# Editing a nanobody against an Actinomycetota carrier domain

The target is a carrier domain-containing protein from Actinomycetota.

Target sequence: MSNVLTDHTIKTLLVAVGADPAIETTDFDASFEDLDLDSLARAEFAARVREATGVDVEDRLDPTVTPSAVRRMVLDQLSTVDG

Starting nanobody (numbered sequentially along the chain): QVQLAESGGGLVQPGGSLRLSCSASGGSSKIYEMGWYRQAPGKQRELVASILNLSDPLTNYADSVKGRFTISRDNVEKRVYLEMNNLKPEDTAVYYCNALSVRGEYWGQGTQVTVSS

Predicted structure:
């Protein structure tokens, strides 16, 4: 459970939706807005997260949410559903 | 429990090529990502390449291997491959297969790759 959506996975998904390829793990505490990821990018990020993990976070991804917060949302959801 | 079996390591001269293979078996949860890490003596384990098991399979490579290594997967046989070309002495390491699922992270036993004249 603790290793769901590792740092390299999150970076890969962020870059796929338009983030700067040079981002570092410290950037995972910046908001989607600060990363210049608009509502389309956030929706695409959420869709890939849902495909990988089964957890749908799209309705919770406002511009102030961070990639680190998304990982916590997924881990929390998986803890309640799986067990 | 997911079990990973690696193969394909060995001794090769600089400029040579090797193909690593890893097969996954067991477990009930979807494996959403597989990849390769490597560890040289006295160094920390580092990501070499990874591939997400999505409709749009996304790959990630360490800068040191871009253009030389290619990760791919075979969905039918639940395998991942690492094609390593133009190998250099600094690629010498134990290479580990890695798999991620919502149930946990899994590792292979490792396979030695040695690049030496």
């Amino acid at each position: 459970m603790s290793n769901v959506l590792t740092d390299h996975t999150i970076k890969t998904l962020l870059v796929a939706v338009g983030a700067d390829p040079a981002i570092e793990t410290t950037d995972f505490d910046a908001s989607f807005e600060d990363l210049d990821l608009d509502s389309l990018a956030r929706a695409e990020f959420a869709a890939r997260v849902r495909e990988a993990t089964g957890v749908d976070v799209e309705d919770r991804l406002d511009p102030t949410v961070t990639p680190s917060a998304v990982r916590r949302m997924v881990l929390d959801q998986l803890s309640t559903v799986d067990g | 429990q997911v079990q990973l079996a690696e193969s394909g390591g060995g001794l090769v001269q600089p400029g040579g090529s090797l193909r690593l293979s890893c097969s996954a078996s067991g477990g009930s949860s979807k494996i959403y990502e597989m990849g390769w890490y490597r560890q040289a003596p006295g160094k920390q384990r580092e990501l070499v390449a990874s591939i997400l098991n999505l409709s749009d399979p996304l790959t990630n490579y360490a800068d040191s291997v871009k253009g030389r290594f290619t990760i791919s997967r075979d969905n039918v046989e639940k395998r991942v491959y690492l094609e390593m070309n133009n190998l250099k002495p600094e690629d010498t390491a134990v290479y580990y297969c890695n798999a991620l699922s919502v149930r946990g992270e899994y590792w292979g036993q490792g396979t030695q790759v040695t690049v030496s004249s």

Every structure here, and every gain, loss or tie in binding, is a computational estimate rather than a measurement.

1. Is the effect of Ile31Leu, in the binder's CDR1, on affinity positive, negative or null? Result: Null, by prediction. Neither isoleucine nor leucine makes lasting contact with the target, so this exchange of similar hydrophobic side chains seems to leave the interface alone. The starting design remains the incumbent, the design each step builds on and is compared with.

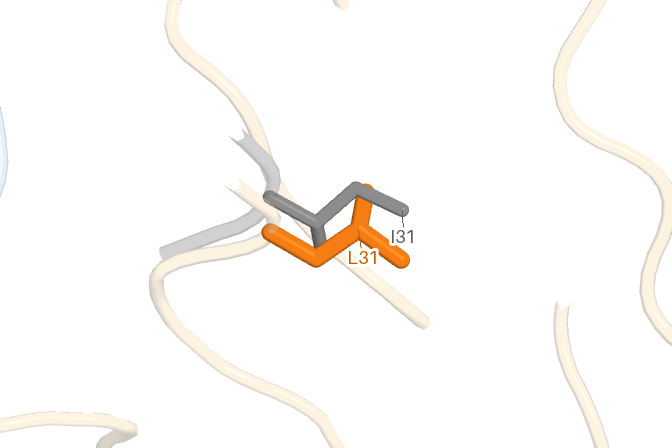
Ile31Leu, with the old side chain in gray and the new one in orange; target residues, blue in these close-ups, are too distant to be drawn here. Here and below, any dashes link polar atoms that lie close in one sampled model; a bond that most other predictions lack is treated as absent in the text.

2. Would Arg103Ser, in CDR3, hurt how this binder sticks to the target? Result: No, it is predicted to have no real effect. The arginine only grazes the target's Met1 and Asp82, and serine has no regular partner. The long, positive side chain apparently contributes little, and the incumbent stays.

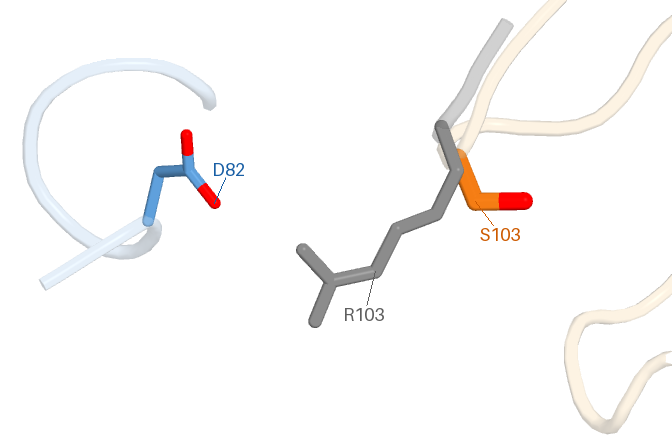
Arg103Ser, shown with the target's Asp82.

3. Is Leu54Phe in CDR2, with Leu100Gly and Val102Leu in CDR3, an upgrade over the incumbent? Result: No, it is a predicted downgrade. Leu54 lies against the target's Arg48, Glu51 and Ala52, whereas phenylalanine trades Arg48 for Leu13. Glycine gives up the contact with target Thr6, while Leu102 keeps valine's partners, Thr53 and Leu78. The binder also loses Tyr32's contact with target Ala52 and Asp56's salt bridge to target Arg48. Any of these losses could matter, and the edits are dropped.

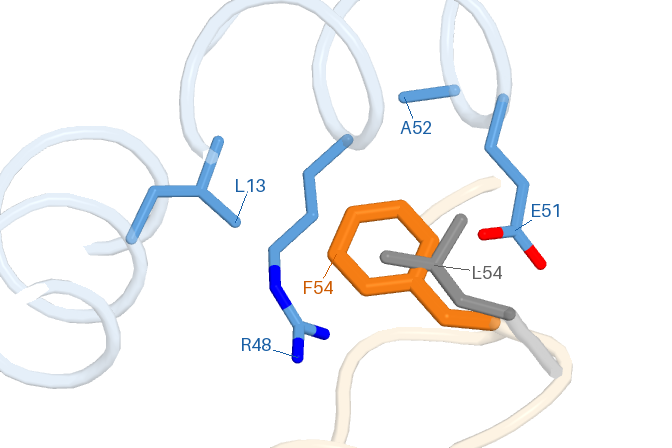
Leu54Phe, shown with the target's Leu13, Arg48, Glu51 and Ala52.

4. What happens to binding with Ser50His and Ser55Lys in CDR2, plus Leu100Asn in CDR3? Result: It is predicted to rise sharply. Ser50 hardly reaches the target's His8, but histidine rests against it and hydrogen-bonds to Thr12 on the same helix. Lys55 keeps the backbone hydrogen bond to target Glu51, though not serine's additional bond. Asn100 only brushes target Asn3 and Thr6, where leucine sat against Thr6. The binder's Glu33 lets go of His8, and the Asp56 salt bridge disappears. His50 makes the clearest new contacts, but this step alone cannot assign credit. All three edits enter the incumbent.

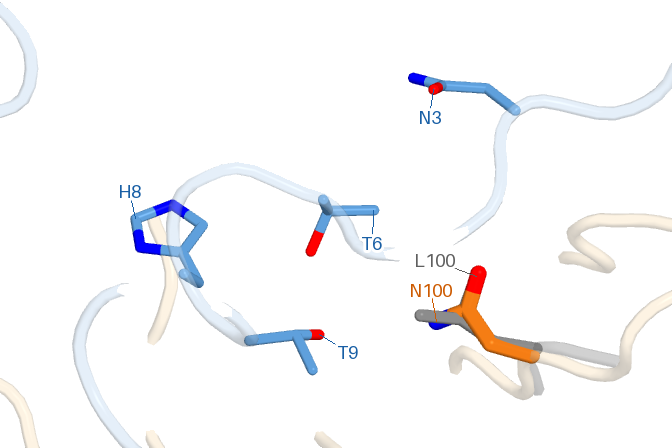
Leu100Asn, shown with the target's Asn3, Thr6, His8 and Thr9.

5. Which word fits binding with Lys55Leu and Leu58Phe in CDR2 and Asn100Leu in CDR3: stronger or weaker? Result: Weaker, as modelled. Leu55 retains the backbone bond to target Glu51 and leans on that residue, and Leu100 regains target Thr6. Phe58 keeps target Ala16 but exchanges Thr12 for Arg48, while the binder's Glu105 settles against target Asn3. The added contacts do not explain the decline, though losing Thr12, or a positive charge near Glu51, might. The incumbent is unchanged.

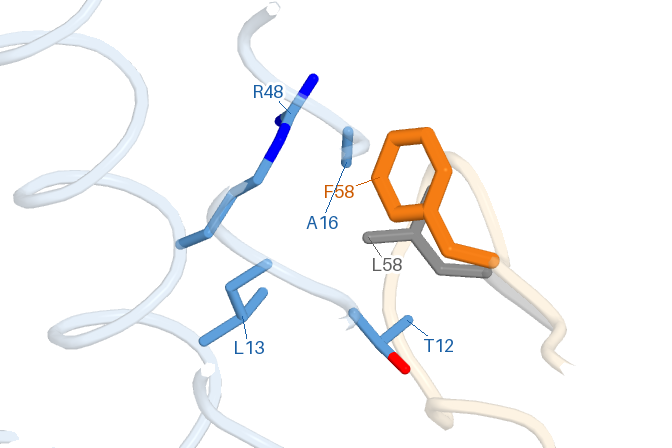
Leu58Phe, shown with the target's Thr12, Leu13, Ala16 and Arg48.

6. Imagine the incumbent with Tyr32Trp in CDR1, Leu52Ile in CDR2 and Gly104Ile in CDR3. How would its affinity compare? Result: Much lower, by computation. Tyr32 hydrogen-bonds to the backbone of target Leu5. Tryptophan touches the target's Val4, Ala52 and Thr53 but lacks the hydroxyl and loses that bond. Ile52 adds target Thr9 to leucine's Thr12 and Leu13, and Ile104 finds no partner where glycine skimmed target Ser2. The lost bond is a plausible cause, although bulk at 104 could also strain CDR3. None of the edits is kept.

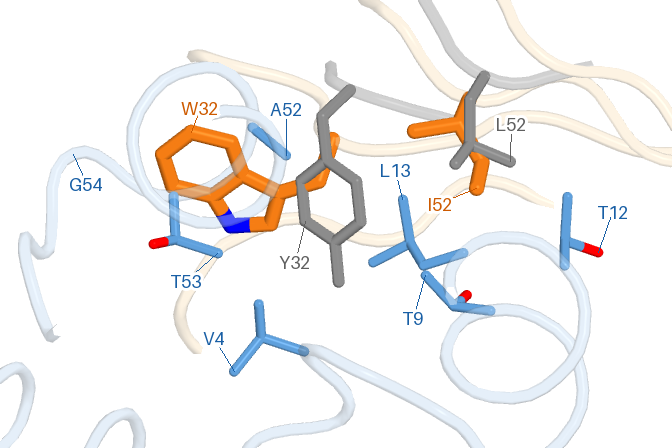
Tyr32Trp and Leu52Ile, shown with target residues including Val4, Thr9, Thr12, Leu13, Ala52 and Thr53.

7. Is the effect of Leu54Phe with Val102Leu positive, negative or null? Result: Negative, in the prediction. Phe54 adds target Leu13 to leucine's partners, but Leu102 holds only target Thr53 and loses Leu78. New contacts from the binder's Leu52 to target Thr9, and from Asp56 and Leu58 to target Arg48, do not compensate. Step 3 included the same pair, which suggests that at least one of these sites prefers its smaller residue. Leu54 and Val102 stay.

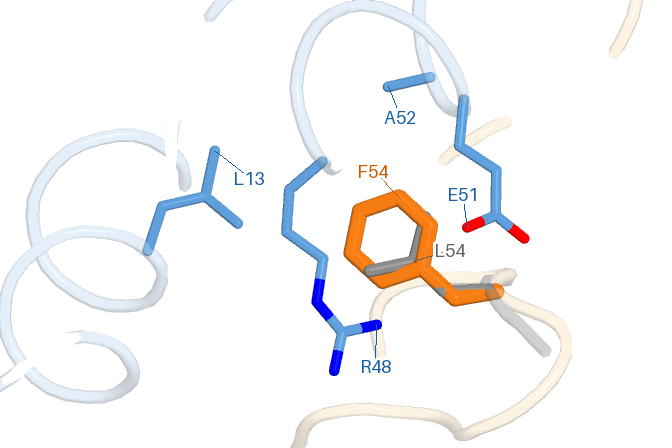
Leu54Phe, shown with the target's Leu13, Arg48, Glu51 and Ala52.

8. Would His50Ser, restoring the original CDR2 residue, hurt binding? Result: Yes, it is predicted to hurt badly. Serine touches and hydrogen-bonds to target His8, but histidine's bond to Thr12 is gone. Around His8, the binder's Glu33 and Asn60 gain contacts while Tyr37 loses its own. This lone reversal shows that His50 matters, probably because its ring spans His8 and Thr12, a helical turn apart, as serine cannot. His50 is retained.

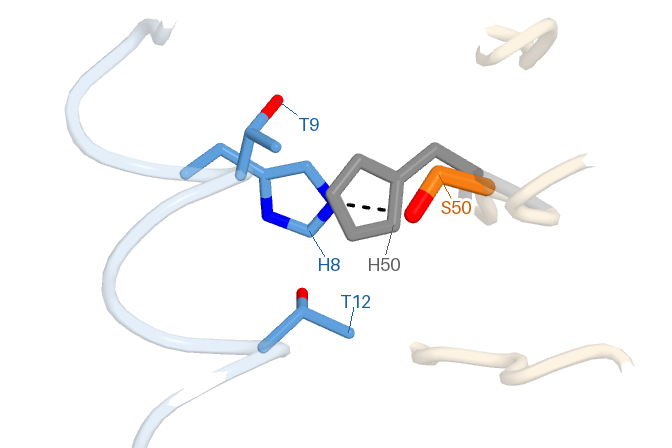
His50Ser, shown with the target's His8, Thr9 and Thr12.

9. Is Arg103Ser with Gly104Ala, both in CDR3, an upgrade over the incumbent? Result: Yes, it is a predicted upgrade. The edited residues themselves do less: position 103 loses a backbone hydrogen bond to target Ser2, and Ala104 lacks even glycine's faint touch there. The gains appear at the binder's Tyr32, which now lies against target Leu5 and Thr9 and hydrogen-bonds to the Thr6 backbone. Alanine may stiffen CDR3 and help seat CDR1 nearby. Arg103Ser was neutral in step 2, but in a different design, so the credit stays shared. Both edits join the incumbent.

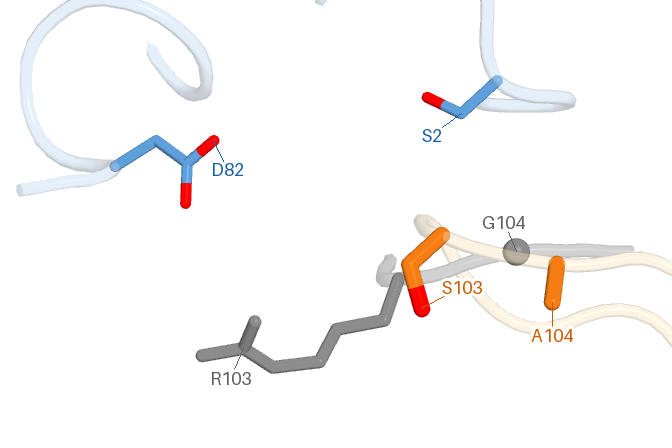
Arg103Ser and Gly104Ala, shown with the target's Ser2 and Asp82.

10. What happens to binding with Tyr32Gly in CDR1 and His50Tyr and Leu54Tyr in CDR2? Result: It is expected to fall steeply. The variant cannot be placed reliably on the target, so its contacts are unknown. Glycine removes a side chain that engages the target's Asn3 to Thr6 loop, Thr9 and Ala52. The tyrosines put larger rings where His50 meets target His8 and Thr12 and where Leu54 meets target Arg48, Glu51 and Ala52. Any of these could be responsible, and the incumbent stands.

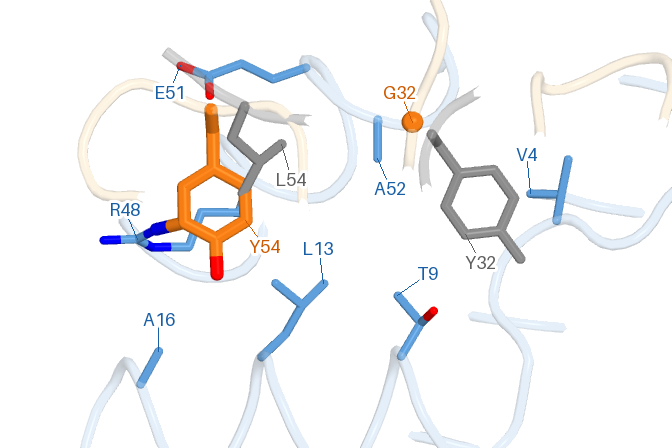
Leu54Tyr and Tyr32Gly, shown with target residues including Val4, Thr9, Leu13, Arg48, Glu51 and Ala52.

11. Is binding stronger or weaker with Leu52Gly in CDR2 and Ser101Tyr in CDR3? Result: Far weaker, as computed. Again no trustworthy binding arrangement emerges. Leu52 covers the target's Thr9, Thr12 and Leu13, so glycine would presumably leave a gap over that helix. Ser101 only skims target Asn3, but a tyrosine may be hard to fit within the loop. Both edits are discarded.

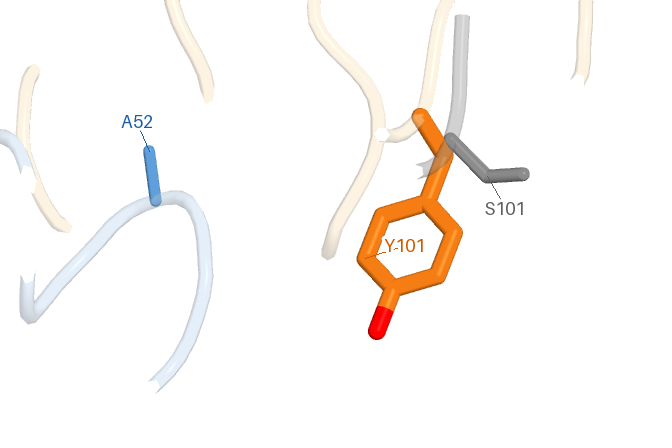
Ser101Tyr, with the variant laid onto the earlier design's pose and the target's Ala52 drawn.

12. Imagine the incumbent with His50Ser and Lys55Ala in CDR2 and Ser103Thr in CDR3. How would its affinity compare? Result: Much lower, in the model. Ser50 loses the bond to target Thr12 and scarcely meets His8, which the binder's Glu33 takes up again. Ala55 keeps the backbone bond to target Glu51 without lysine's side-chain contact. Thr103, like serine, only brushes target Ser2, and the binder's Asn100 slips off target Thr6. Given step 8, removing His50 may be explanation enough. The incumbent holds.

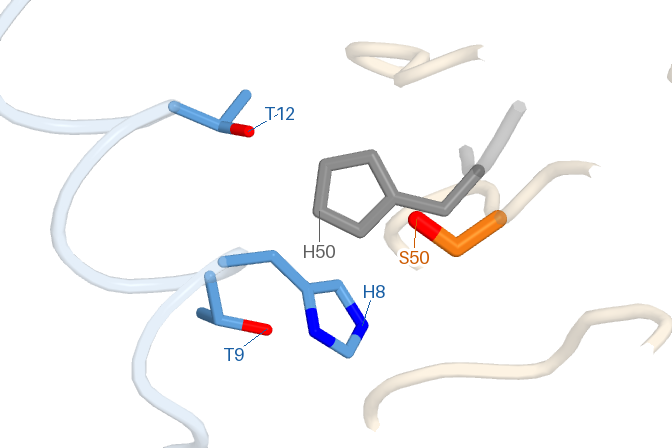
His50Ser, shown with the target's His8, Thr9 and Thr12.

13. Is the effect of Ser103Val, in CDR3, positive, negative or null? Result: Null, by prediction. Serine has only a slight touch on target Ser2, and valine has no lasting contact. As in step 2, this side chain seems to matter little. Ser103 stays.

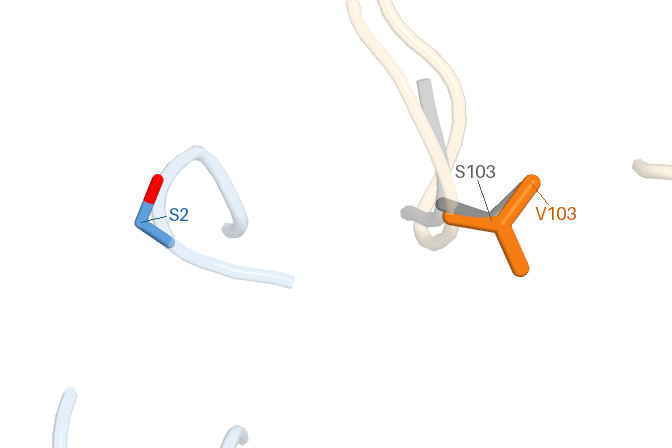
Ser103Val, shown with the target's Ser2.

14. Would Ser101Ile, in CDR3, hurt binding? Result: Yes, it is predicted to hurt a great deal. Serine's glancing contact with target Asn3 vanishes, and the neighboring Asn100 loses target Thr6. Such small changes hardly explain so large a drop. A bulky, branched side chain may distort the loop, which would also fit the tyrosine variant in step 11. Ser101 is kept.

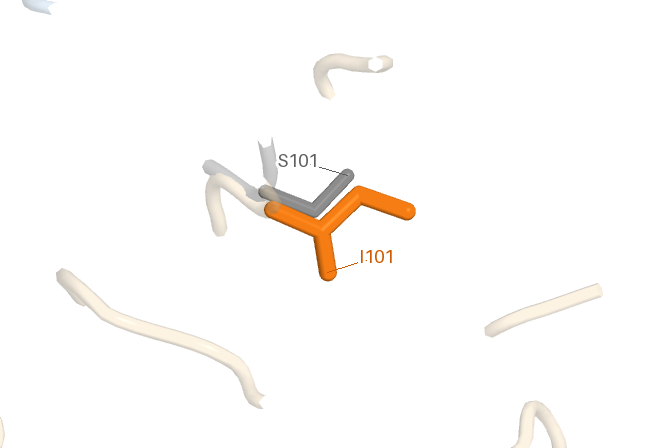
Ser101Ile, with no target residue close enough to be drawn.

15. Is the CDR3 combination of Asn100Trp, Ser101Asp and Val102Met an upgrade? Result: No, it is a large predicted downgrade. In the incumbent, Asn100 hydrogen-bonds to target Asn3 and rests on Thr6, Ser101 lies near Asn3, and Val102 sits against target Thr53 and Leu78. The variant has no dependable modelled position. Added bulk and a new charge may disrupt the loop, but the edits cannot be separated, and none goes forward.

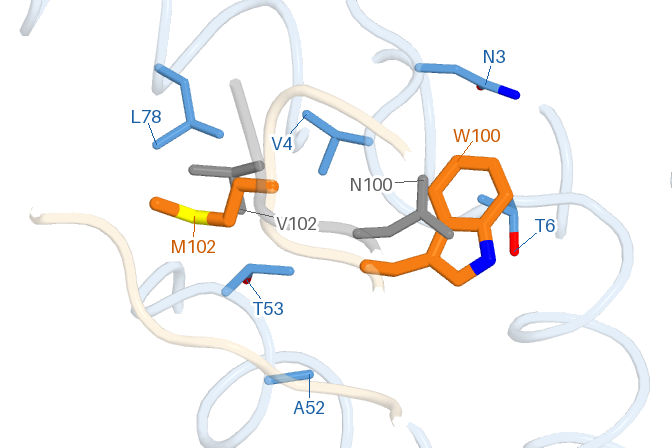
Val102Met and Asn100Trp, shown with the target's Asn3, Val4, Thr6, Ala52, Thr53 and Leu78.

16. What happens to binding with Tyr32Gly and Leu54Tyr? Result: It is predicted to drop sharply. As in step 10, no convincing complex is found, this time with His50 intact. Stripping Tyr32 from the target's N-terminal loop while enlarging the residue facing target Arg48, Glu51 and Ala52 is apparently enough, though the share of each is unknown. The incumbent remains.

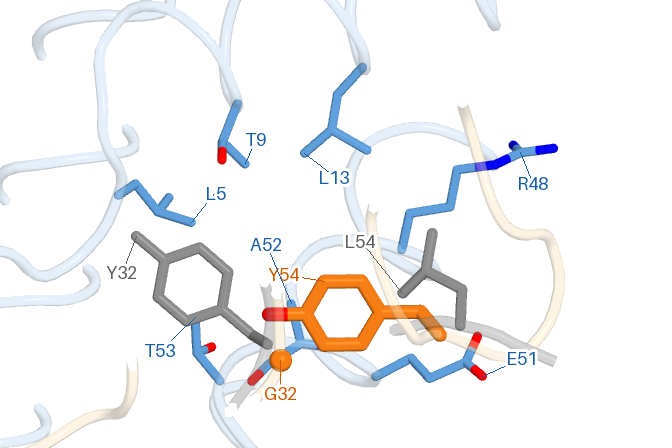
Tyr32Gly and Leu54Tyr, with the variant laid onto the earlier design's pose near target residues including Leu5, Thr9, Arg48, Glu51 and Ala52.

17. Is binding stronger or weaker with Tyr32Phe in CDR1 and Lys55Ser in CDR2? Result: Much weaker, as modelled. Phenylalanine touches target Val4 and Ala52 but loses tyrosine's hydrogen bonds to the backbone of Asn3, Val4 and Thr6, along with its hold on Leu5 and Thr9. Ser55 swaps lysine's side-chain contact with target Glu51 for a hydrogen bond. The binder's Glu33 and Asn100 both release target Thr6. The missing hydroxyl is the likelier cause, in line with step 6, although Ser55 may contribute. Neither edit is kept.

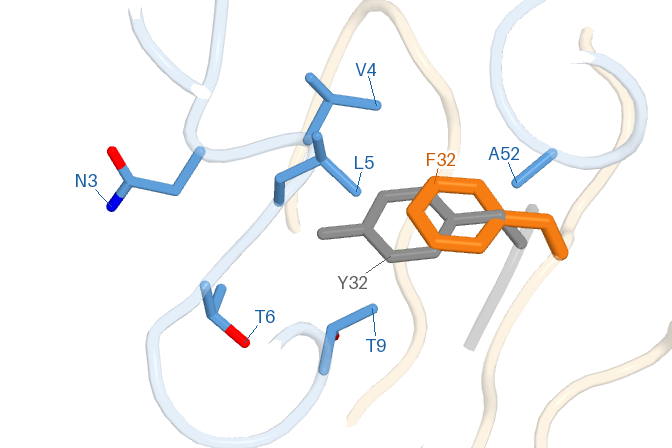
Tyr32Phe, shown with the target's Asn3, Val4, Leu5, Thr6, Thr9 and Ala52.

18. Imagine a binder that differs from the incumbent only by Lys30Phe, in CDR1. How would its affinity compare? Result: Higher, by computation. Lysine hydrogen-bonds to the backbone of target Glu51, whereas phenylalanine lies against Ala52. Covering that small nonpolar side chain with a ring seems worth more than a bond from a flexible lysine. The edit is carried forward.

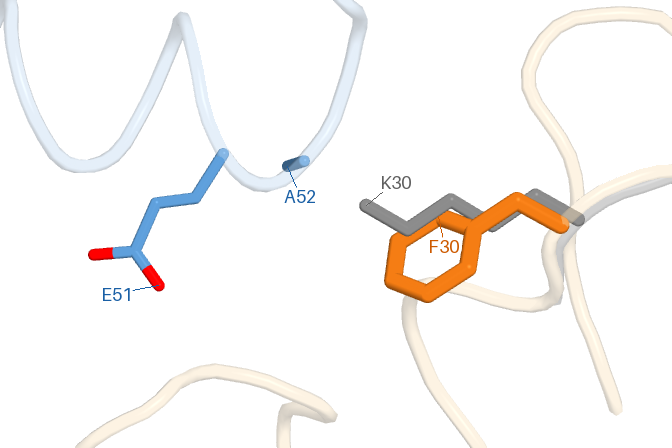
Lys30Phe, shown with the target's Glu51 and Ala52.

The best design overall carries Lys30Phe, Ser50His, Ser55Lys, Leu100Asn, Arg103Ser and Gly104Ala. Its interface is confidently modelled, and it is predicted to bind far better than the starting nanobody.

Final sequence: QVQLAESGGGLVQPGGSLRLSCSASGGSSFIYEMGWYRQAPGKQRELVAHILNLKDPLTNYADSVKGRFTISRDNVEKRVYLEMNNLKPEDTAVYYCNANSVSAEYWGQGTQVTVSS

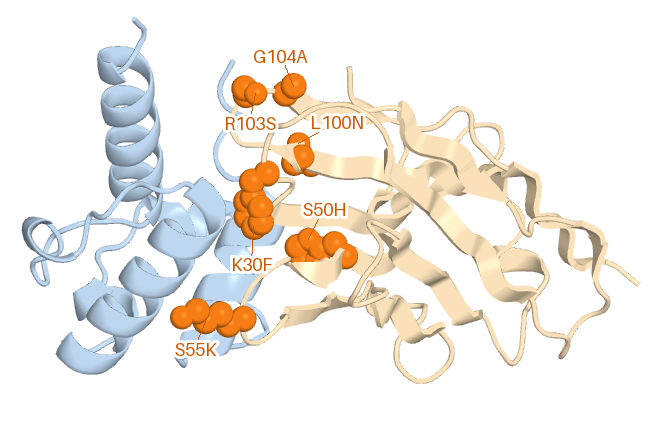
The whole final complex, with the target in pale blue, the binder in pale orange and the side chains that differ from the start as orange spheres.

What does this target want from a binder? Along the target helix running from His8 to Ala16, the predictions most clearly favor histidine at binder position 50, spanning His8 and Thr12. Leu52 and Leu58 supply aliphatic cover beside it, supported by Glu33 and the framework's Tyr37, Leu47 and Asn60. For the target's Asn3 to Thr6 loop, they favor tyrosine at 32, whose hydroxyl can bond to the backbone; every variant replacing it fares far worse, though always alongside other edits.

Around the target's Arg48 to Thr53, the favored binder has an aromatic ring at 30, leucine at 54, a backbone bond from 55 to Glu51, and a compact valine at 102 that also reaches Leu78. The predictions argue against serine at 50 and bulk at 101, despite how little that position touches the target. Less directly, they discourage glycine at 32 or 52 and larger residues at 54 and 102. Positions 31 and 103 tolerate the substitutions tried alone there, and extra contacts are no guarantee of better predicted binding.